Designing an antibody against a Nautiliaceae stress-response A/B barrel protein

A glutamate stands out from a helix of the target, at a spot where loops from both antibody chains converge. The target is a stress-response A/B barrel domain-containing protein from Nautiliaceae, and the site is largely helical, with charged side chains set among nonpolar ones. The binder is an antibody Fv. All structures and outcomes here are computed predictions, not measurements.

Target sequence: MIKHVVIFKTQKNAPLNEFKKRIEDLKIYIKEIKSIEVGIDIRFDKNPSDFCVITKVENIKDLEIYATHPKHLEVIEFIKPYIKERCVVDYEK

Starting design: VH: EVQLLESGGGLVQPGGSLRLSCAASGFDPYLPLMSWVRQAPGKGLEWVSAISTSTGSTYYADSVKGRFTISRDNSKNTLYLQMNSLRAEDTAVYYCAKGASYLKYWGQGTLVTVSS VL: QSALTQPASVSGSPGQSITISCTGTSSDVDEYNYVSWYQQHPGKAPKLMIYFDSKRASGVSNRFSGSKSGNTASLTISGLQAEDEADYYCSSYPVYEFRYVFGGGTKLTVL

Predicted starting complex, target first:
Amino acid sequence: MIKHVVIFKTQKNAPLNEFKKRIEDLKIYIKEIKSIEVGIDIRFDKNPSDFCVITKVENIKDLEIYATHPKHLEVIEFIKPYIKERCVVDYEK
Amino acid sequence: EVQLLESGGGLVQPGGSLRLSCAASGFDPYLPLMSWVRQAPGKGLEWVSAISTSTGSTYYADSVKGRFTISRDNSKNTLYLQMNSLRAEDTAVYYCAKGASYLKYWGQGTLVTVSS
Amino acid sequence: QSALTQPASVSGSPGQSITISCTGTSSDVDEYNYVSWYQQHPGKAPKLMIYFDSKRASGVSNRFSGSKSGNTASLTISGLQAEDEADYYCSSYPVYEFRYVFGGGTKLTVL
Repeated sequence: MIKHVVIFKTQKNAPLNEFKKRIEDLKIYIKEIKSIEVGIDIRFDKNPSDFCVITKVENIKDLEIYATHPKHLEVIEFIKPYIKERCVVDYEK
Repeated sequence: EVQLLESGGGLVQPGGSLRLSCAASGFDPYLPLMSWVRQAPGKGLEWVSAISTSTGSTYYADSVKGRFTISRDNSKNTLYLQMNSLRAEDTAVYYCAKGASYLKYWGQGTLVTVSS
Repeated sequence: QSALTQPASVSGSPGQSITISCTGTSSDVDEYNYVSWYQQHPGKAPKLMIYFDSKRASGVSNRFSGSKSGNTASLTISGLQAEDEADYYCSSYPVYEFRYVFGGGTKLTVL
């Protein structure tokens, strides 16, 4: 199993709940997603990130399918104008 | 903005080898594939190879499998294409491109001529 | 042969509209395998014009539009201008096949 974890900082007016809905709905269209979760920051520390996405897939081939899947790319086009920073880590579990 | 600049093209004899480079500047994390696309003189576009910047996986057109190797040096943000056992039909302008299901950024190309 | 079929050439007069077709198999062009379109002037690199079947790339004139019906994508250029004279390529990336597929190209002549 591979965990794909992405942390985002956004513009202040980003519609984070709409991001959460659209991202989590990807599981409906992309069978290779074992699980997907969006966390929205609740602590508001001194320089917090705004949301994260945690995606679990079986293997590297499925991660590639996820990364290039048309439904995922459509969601990226919706989110991308609001993103200031992106950090990513991929690991096996 | 991403900018791509190819280099390393030239004249080579059949059976020879050549290594192409594509220097990338800028970063677009949402475009996971870097590709080589070639165009023979007077012909159309032909996809050659891709490497995923998200997974490191490599992909090849059947026409080049076993002869060409795509690789990437992350520290230099540079894409490579090692071309071995070159044939006359490999003569083309080779473009570096970056994208996803579509190729958004293109270099200006580098000419490879395979001739005796 | 290319996996995507385009007419070899099309022509039109200034101010007219023209349409370039791109037909593939269901595995190359369908509901989920989106088509992109590239313009190439002589001696220049290809330029992305349309992606996701119908979305214009940044800076592309609204005279360019794309559509798809069944296994056929179409590029329409309205208000044809001399500068539109170029080669046009369609492409798809079937996500489970990990390869780009190009059409053979269409030479557009503006008369």

Binder residues carry the prefix VH or VL, and residues without a prefix belong to the target. Numbering runs sequentially along each chain and follows no antibody scheme. Each trial is made on, and compared with, the working design, meaning the best so far.

Trial 1. What does VH T55->R do in CDR-H2?

Result: The variant scores below the working design, so threonine stays. VH T55 rests against I60, L63 and E64 and forms a hydrogen bond to E64, the glutamate where the loops converge. Arginine keeps those neighbours and reaches D90 for a salt bridge, but the hydrogen bond goes, as does the contact between VH Y59 and E64. The new charge pair apparently cannot repay a poorer fit around E64.

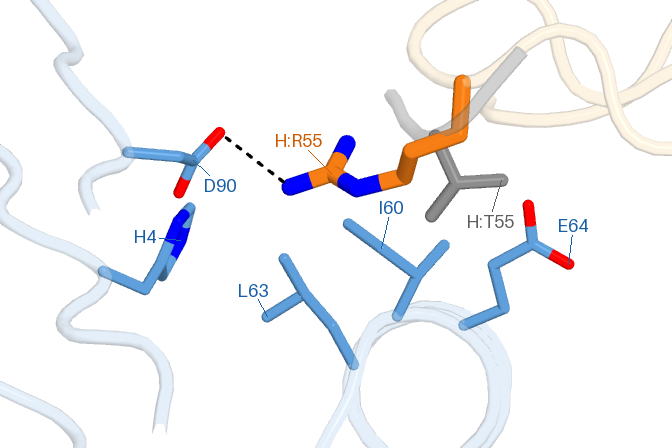
VH T55->R near I60, L63, E64 and D90, with the old side chain in gray, the new one in orange and target residues in blue. Each close-up shows one of several predicted models, with close polar atoms joined by dashes; the text counts only contacts that most of the models share.

Trial 2. How does VH A100->I / VL Y93->N fare, with a change in each CDR3?

Result: It scores far below the working design and is dropped. VH A100 lies against L73, and VL Y93 against T68. The variant cannot be placed on the target reliably, so its contacts offer no explanation. Isoleucine may crowd a small space, or asparagine may fail to replace the ring.

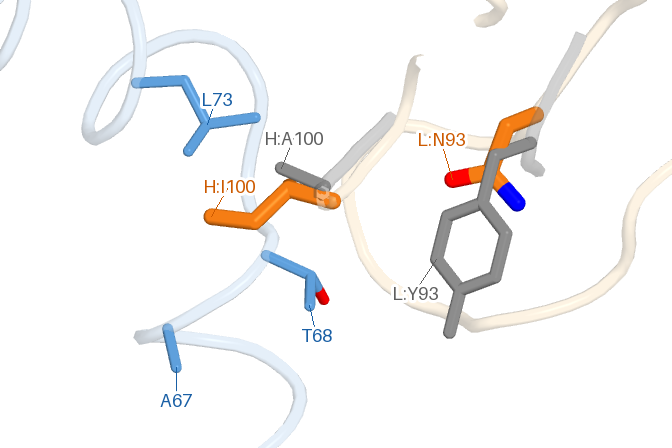
VH A100->I / VL Y93->N, overlaid on the earlier design's pose beside A67, T68 and L73.

Trial 3. What follows from VH Y59->R / VL K55->L, one in each CDR2?

Result: This pair scores below the working design, and neither substitution is kept. At VH 59, a ring lying against E64 gives way to a salt bridge with it. At VL 55, the salt bridge to E77 disappears, and leucine finds no lasting contact. One charge pair is thus traded for another while aromatic packing is lost, which may explain the net cost.

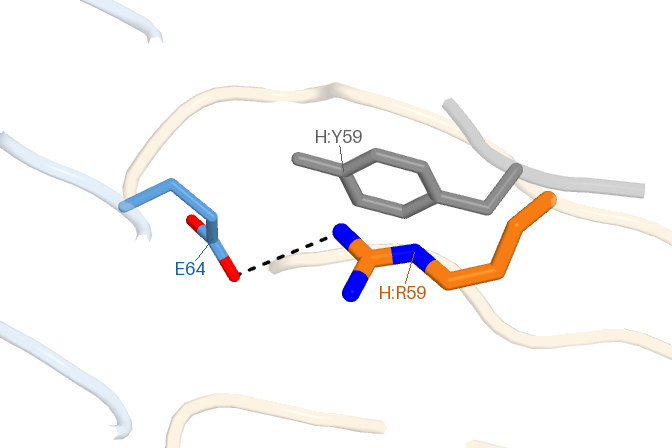
VH Y59->R beside E64.

Trial 4. What happens with VH P32->E in CDR-H1?

Result: Glutamate scores below proline, which remains. Both touch A67, but in the variant VH T55 no longer packs against L63 or E64, and VH Y59 leaves E64. Proline restricts the backbone, so it may hold a loop shape that helps seat neighbouring CDR-H2.

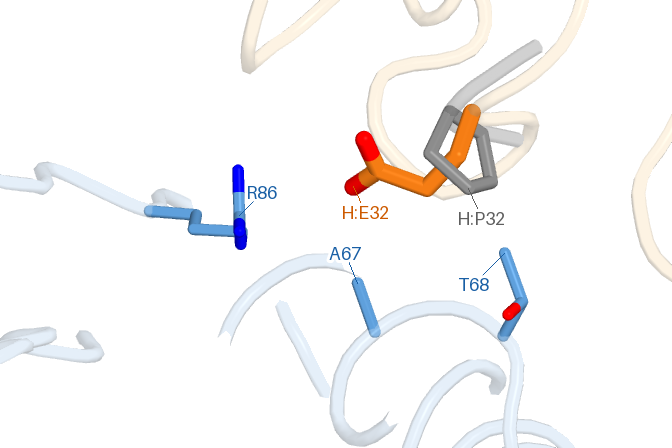
VH P32->E with A67, T68 and R86.

Trial 5. How does the CDR-H1 pair VH Y30->L / VH L33->F compare?

Result: It scores far below the working design and is set aside. VH Y30 touches I76, K80 and R86, whereas leucine loses R86. Phenylalanine at VH 33 keeps T68 and adds E64. The missing ring at one position or the added bulk at the other could be responsible.

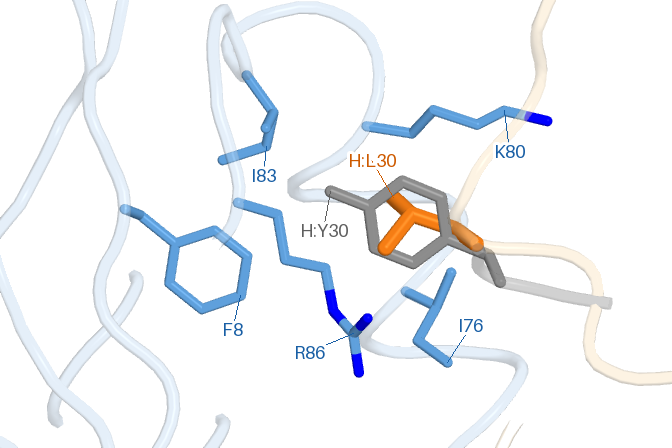
VH Y30->L among F8, I76, K80, I83 and R86.

Trial 6. What comes of VH Y30->F / VL Y32->L, one in each CDR1?

Result: The pair scores far above the working design, and both substitutions are carried forward. VH F30 retains I76, K80 and R86 and gains the nonpolar F8 and I83. Without a hydroxyl, which is costly to bury unpaired, the ring can plausibly settle deeper among them. VL L32 touches K71 as the tyrosine did. The new contacts point toward VH F30, but the paired change prevents assigning credit.

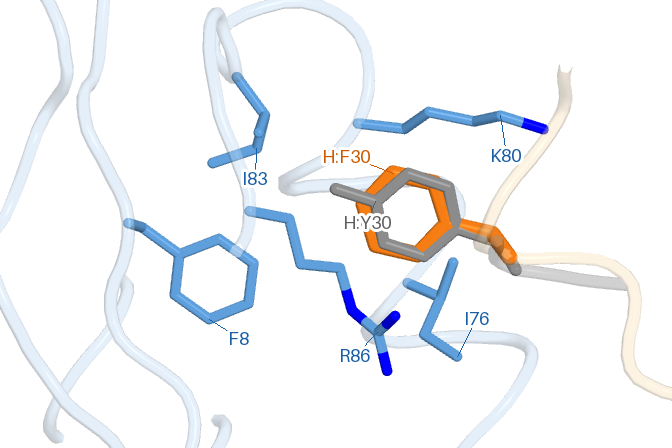
VH Y30->F among F8, I76, K80, I83 and R86.

Trial 7. Where does VH F30->L / VH S54->D stand?

Result: It scores far below the working design and is discarded. Leucine keeps I76 and R86 and picks up I79, but gives up F8, K80 and I83. In CDR-H2, VH S54 only grazes A67 and D90, and aspartate only grazes A67 and R86. Leucine probably fills the pocket less well than a flat ring, though an acid introduced near D90 could also contribute.

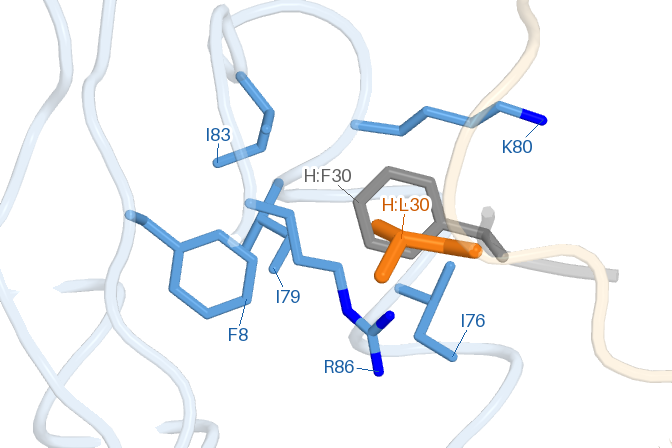
VH F30->L with F8, I76, I79, K80, I83 and R86.

Trial 8. What is the effect of VL F98->M in CDR-L3?

Result: Methionine scores below phenylalanine, so the ring stays. VL F98 spreads across K61, E64 and I65, while methionine reaches E64 and I65 only. Even charged side chains have nonpolar stems, and a broad, rigid ring seems to cover them better than a flexible chain.

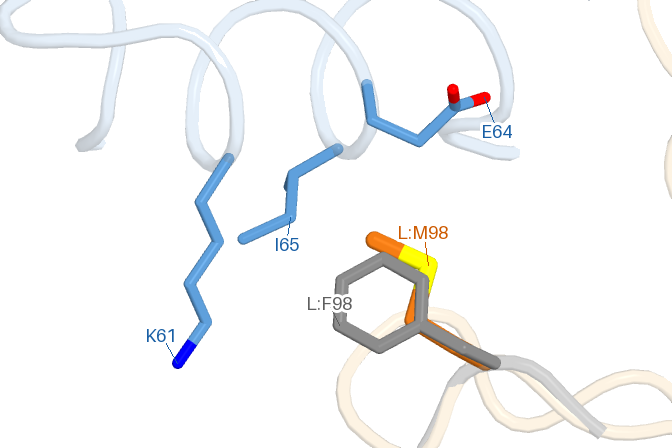
VL F98->M against K61, E64 and I65.

Trial 9. How do the two added hydroxyls of VH F30->Y / VL F98->Y play out?

Result: The variant scores far below the working design, which keeps both phenylalanines. Tyrosine at VH 30 loses F8 and I83, the contacts gained in trial 6. VL Y98 retains K61, E64 and I65, while elsewhere VL L32 parts from K71. This supports the idea that the pocket disfavors a hydroxyl, although a cost at VL 98 cannot be excluded.

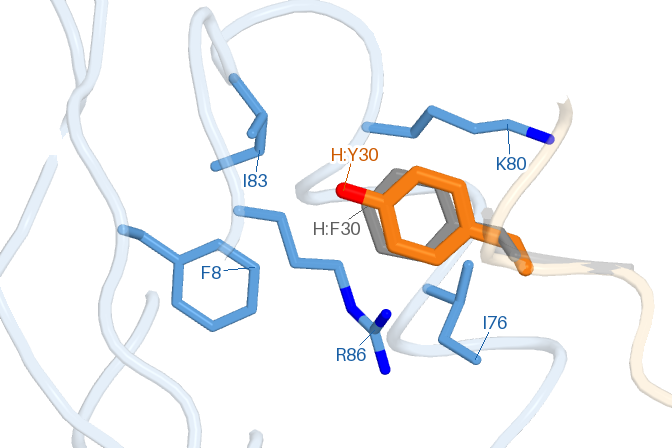
VH F30->Y among F8, I76, K80, I83 and R86.

Trial 10. What happens when VH P29->F / VH S54->T alters CDR-H1 and CDR-H2?

Result: This variant scores above the working design and takes its place. VH P29 touches only R86, whereas phenylalanine adds I83 and a backbone hydrogen bond to R86. VH T54, a methyl group larger than serine, turns a glancing approach into packing against L63 and A67. Both cover more nonpolar surface, and either or both may account for the gain.

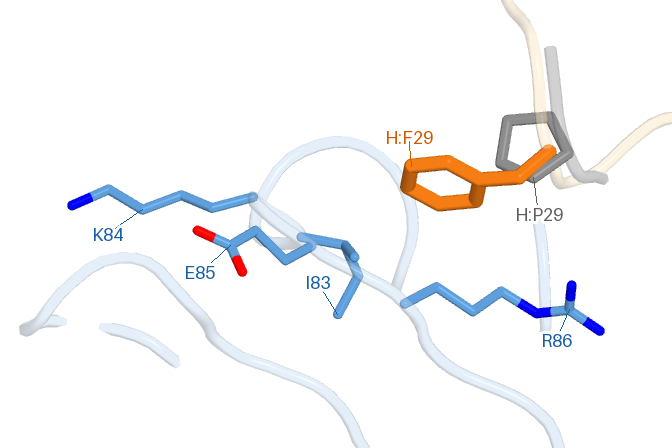
VH P29->F alongside I83, K84, E85 and R86.

Trial 11. How does VH T55->H fare?

Result: Histidine scores below threonine and is not adopted. It still touches L63 and E64 but loses I60 and the hydrogen bond to E64, and adjacent VH T54 comes away from L63 and A67. Together with trial 1, this suggests that the position suits a compact hydrogen-bonding side chain and that larger ones disturb the loop.

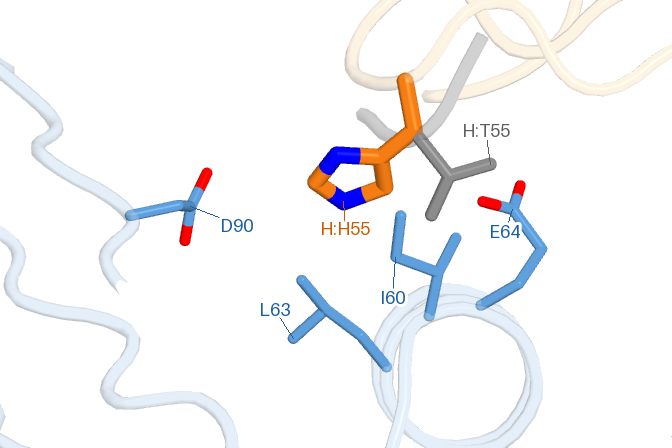
VH T55->H near I60, L63, E64 and D90.

Trial 12. What does VH Y102->D do in CDR-H3?

Result: The variant scores about level with the working design, which keeps its tyrosine. VH Y102 forms a hydrogen bond to E77, while aspartate has no stable contact with the target. That bond appears to contribute little, perhaps because water can replace it or because the light chain also engages E77.

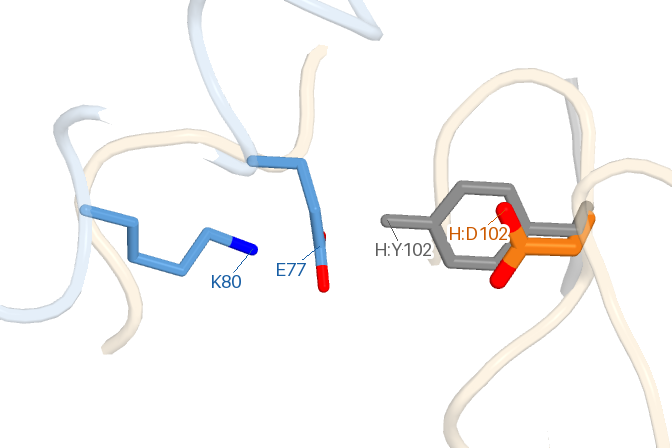
VH Y102->D near E77 and K80.

Trial 13. What follows from VH Y102->W / VL F98->V?

Result: Together they score below the working design, and both are dropped. Tryptophan exchanges the hydrogen bond for packing against L73 and E77. Valine keeps E64 but loses K61 and I65. Other light-chain contacts go too: VL L32 with K71, VL V95 with H69, and the hydrogen bond from VL Y96 to E32. A ring at VL 98 may help seat CDR-L3, though the tryptophan's share is unknown.

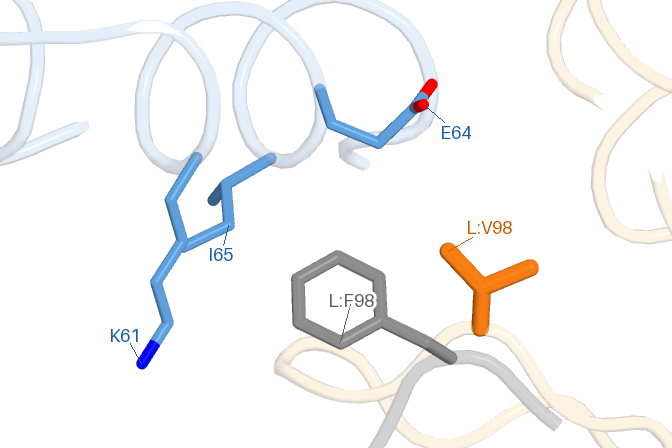
VL F98->V against K61, E64 and I65.

Trial 14. How does VH F29->Y / VH S52->D compare?

Result: It scores far below the working design and goes no further. Tyrosine still touches R86 but loses I83 and the backbone hydrogen bond. VH S52 donates a hydrogen bond to E64, whereas aspartate puts a negative charge beside that glutamate. VH T54 loses L63 and A67, and VH T55 loses L63, although VH S57 gains a hydrogen bond to E64 and VL V95 gains T68. Repulsion that shifts CDR-H2 is a plausible cause, alongside the poorer fit at VH 29.

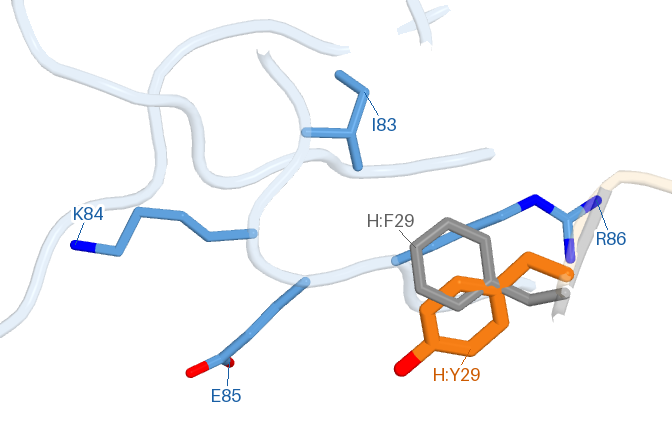
VH F29->Y alongside I83, K84, E85 and R86.

Trial 15. What is the effect of VL Y34->H in CDR-L1?

Result: Histidine scores above tyrosine and enters the working design. Both rings lie against P70 and E74 and form a hydrogen bond to E74. Elsewhere, VL K55 gains packing against E77 while VH Y102 loses its hydrogen bond there. The smaller ring may let the light chain settle differently, but the contacts do not clearly explain the gain.

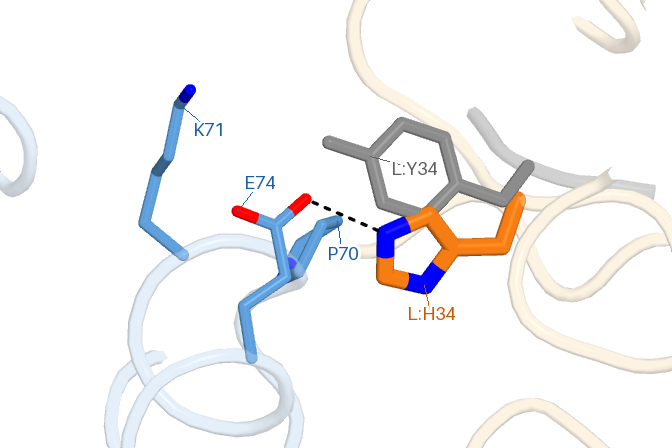
VL Y34->H beside P70, K71 and E74.

Trial 16. What comes of VH D28->K / VL Y93->P, in CDR-H1 and CDR-L3?

Result: The pair scores far below the working design and is rejected. Beforehand, VH D28 has no persistent target contact and VL Y93 rests on T68. No dependable placement emerges for the variant, so there are no new contacts to compare. Trial 2 also replaces VL Y93 and ends the same way, hinting that this tyrosine supports the interface, but neither trial isolates it.

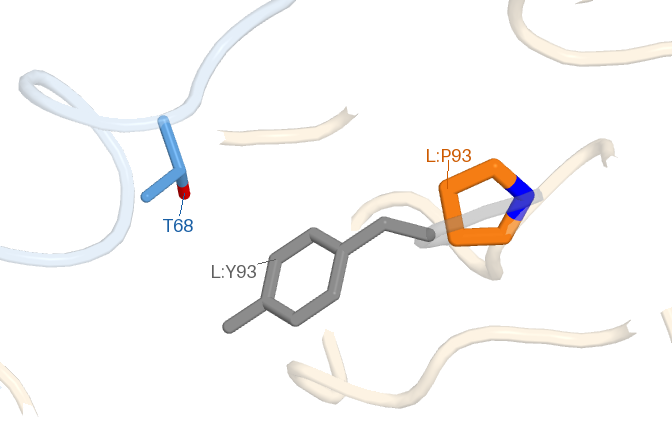
VL Y93->P beside T68.

The best design overall comes from trial 15 and carries VH P29->F / VH Y30->F / VH S54->T / VL Y32->L / VL Y34->H. It scores far above the start, and its interface is predicted with confidence. In this model VH F29 retains only its packing against R86, so its other contacts from trial 10 are less certain.

Final design: VH: EVQLLESGGGLVQPGGSLRLSCAASGFDFFLPLMSWVRQAPGKGLEWVSAISTTTGSTYYADSVKGRFTISRDNSKNTLYLQMNSLRAEDTAVYYCAKGASYLKYWGQGTLVTVSS VL: QSALTQPASVSGSPGQSITISCTGTSSDVDELNHVSWYQQHPGKAPKLMIYFDSKRASGVSNRFSGSKSGNTASLTISGLQAEDEADYYCSSYPVYEFRYVFGGGTKLTVL

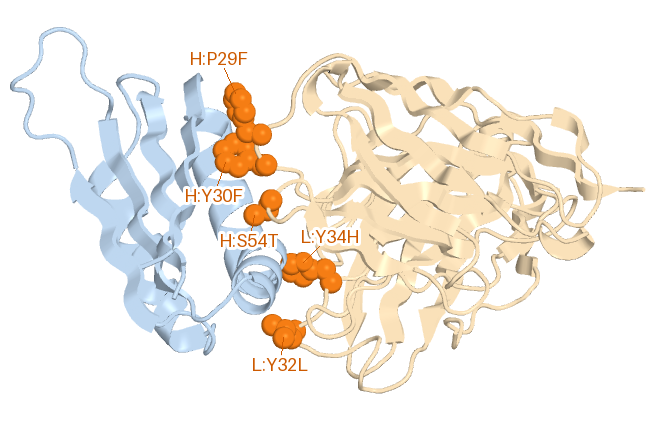
The whole final complex, with the target in pale blue, the binder in pale orange and side chains that differ from the start as orange spheres.

The predictions favor phenylalanine at VH 30, among F8, I76, K80, I83 and R86, and at VL 98, across K61, E64 and I65. They also favor VH F29 beside R86 together with VH T54 on L63 and A67. Around E64 they prefer small hydroxyl donors, VH S52 and VH T55, backed by the ring of VH Y59. Further along the site, the favored design offers VL H34 to E74 and both VL Y51 and VL K55 to E77, with VL L32 against H69, P70 and K71. The hydrogen bond from VH Y102 appears dispensable.

Single substitutions argue against bulky residues at VH 55, glutamate in place of VH P32, and methionine at VL 98. With less certainty, because the changes come in pairs, the predictions also disfavor tyrosine or leucine at VH 30, an acid facing E64, and the loss of VL Y93 or VL K55.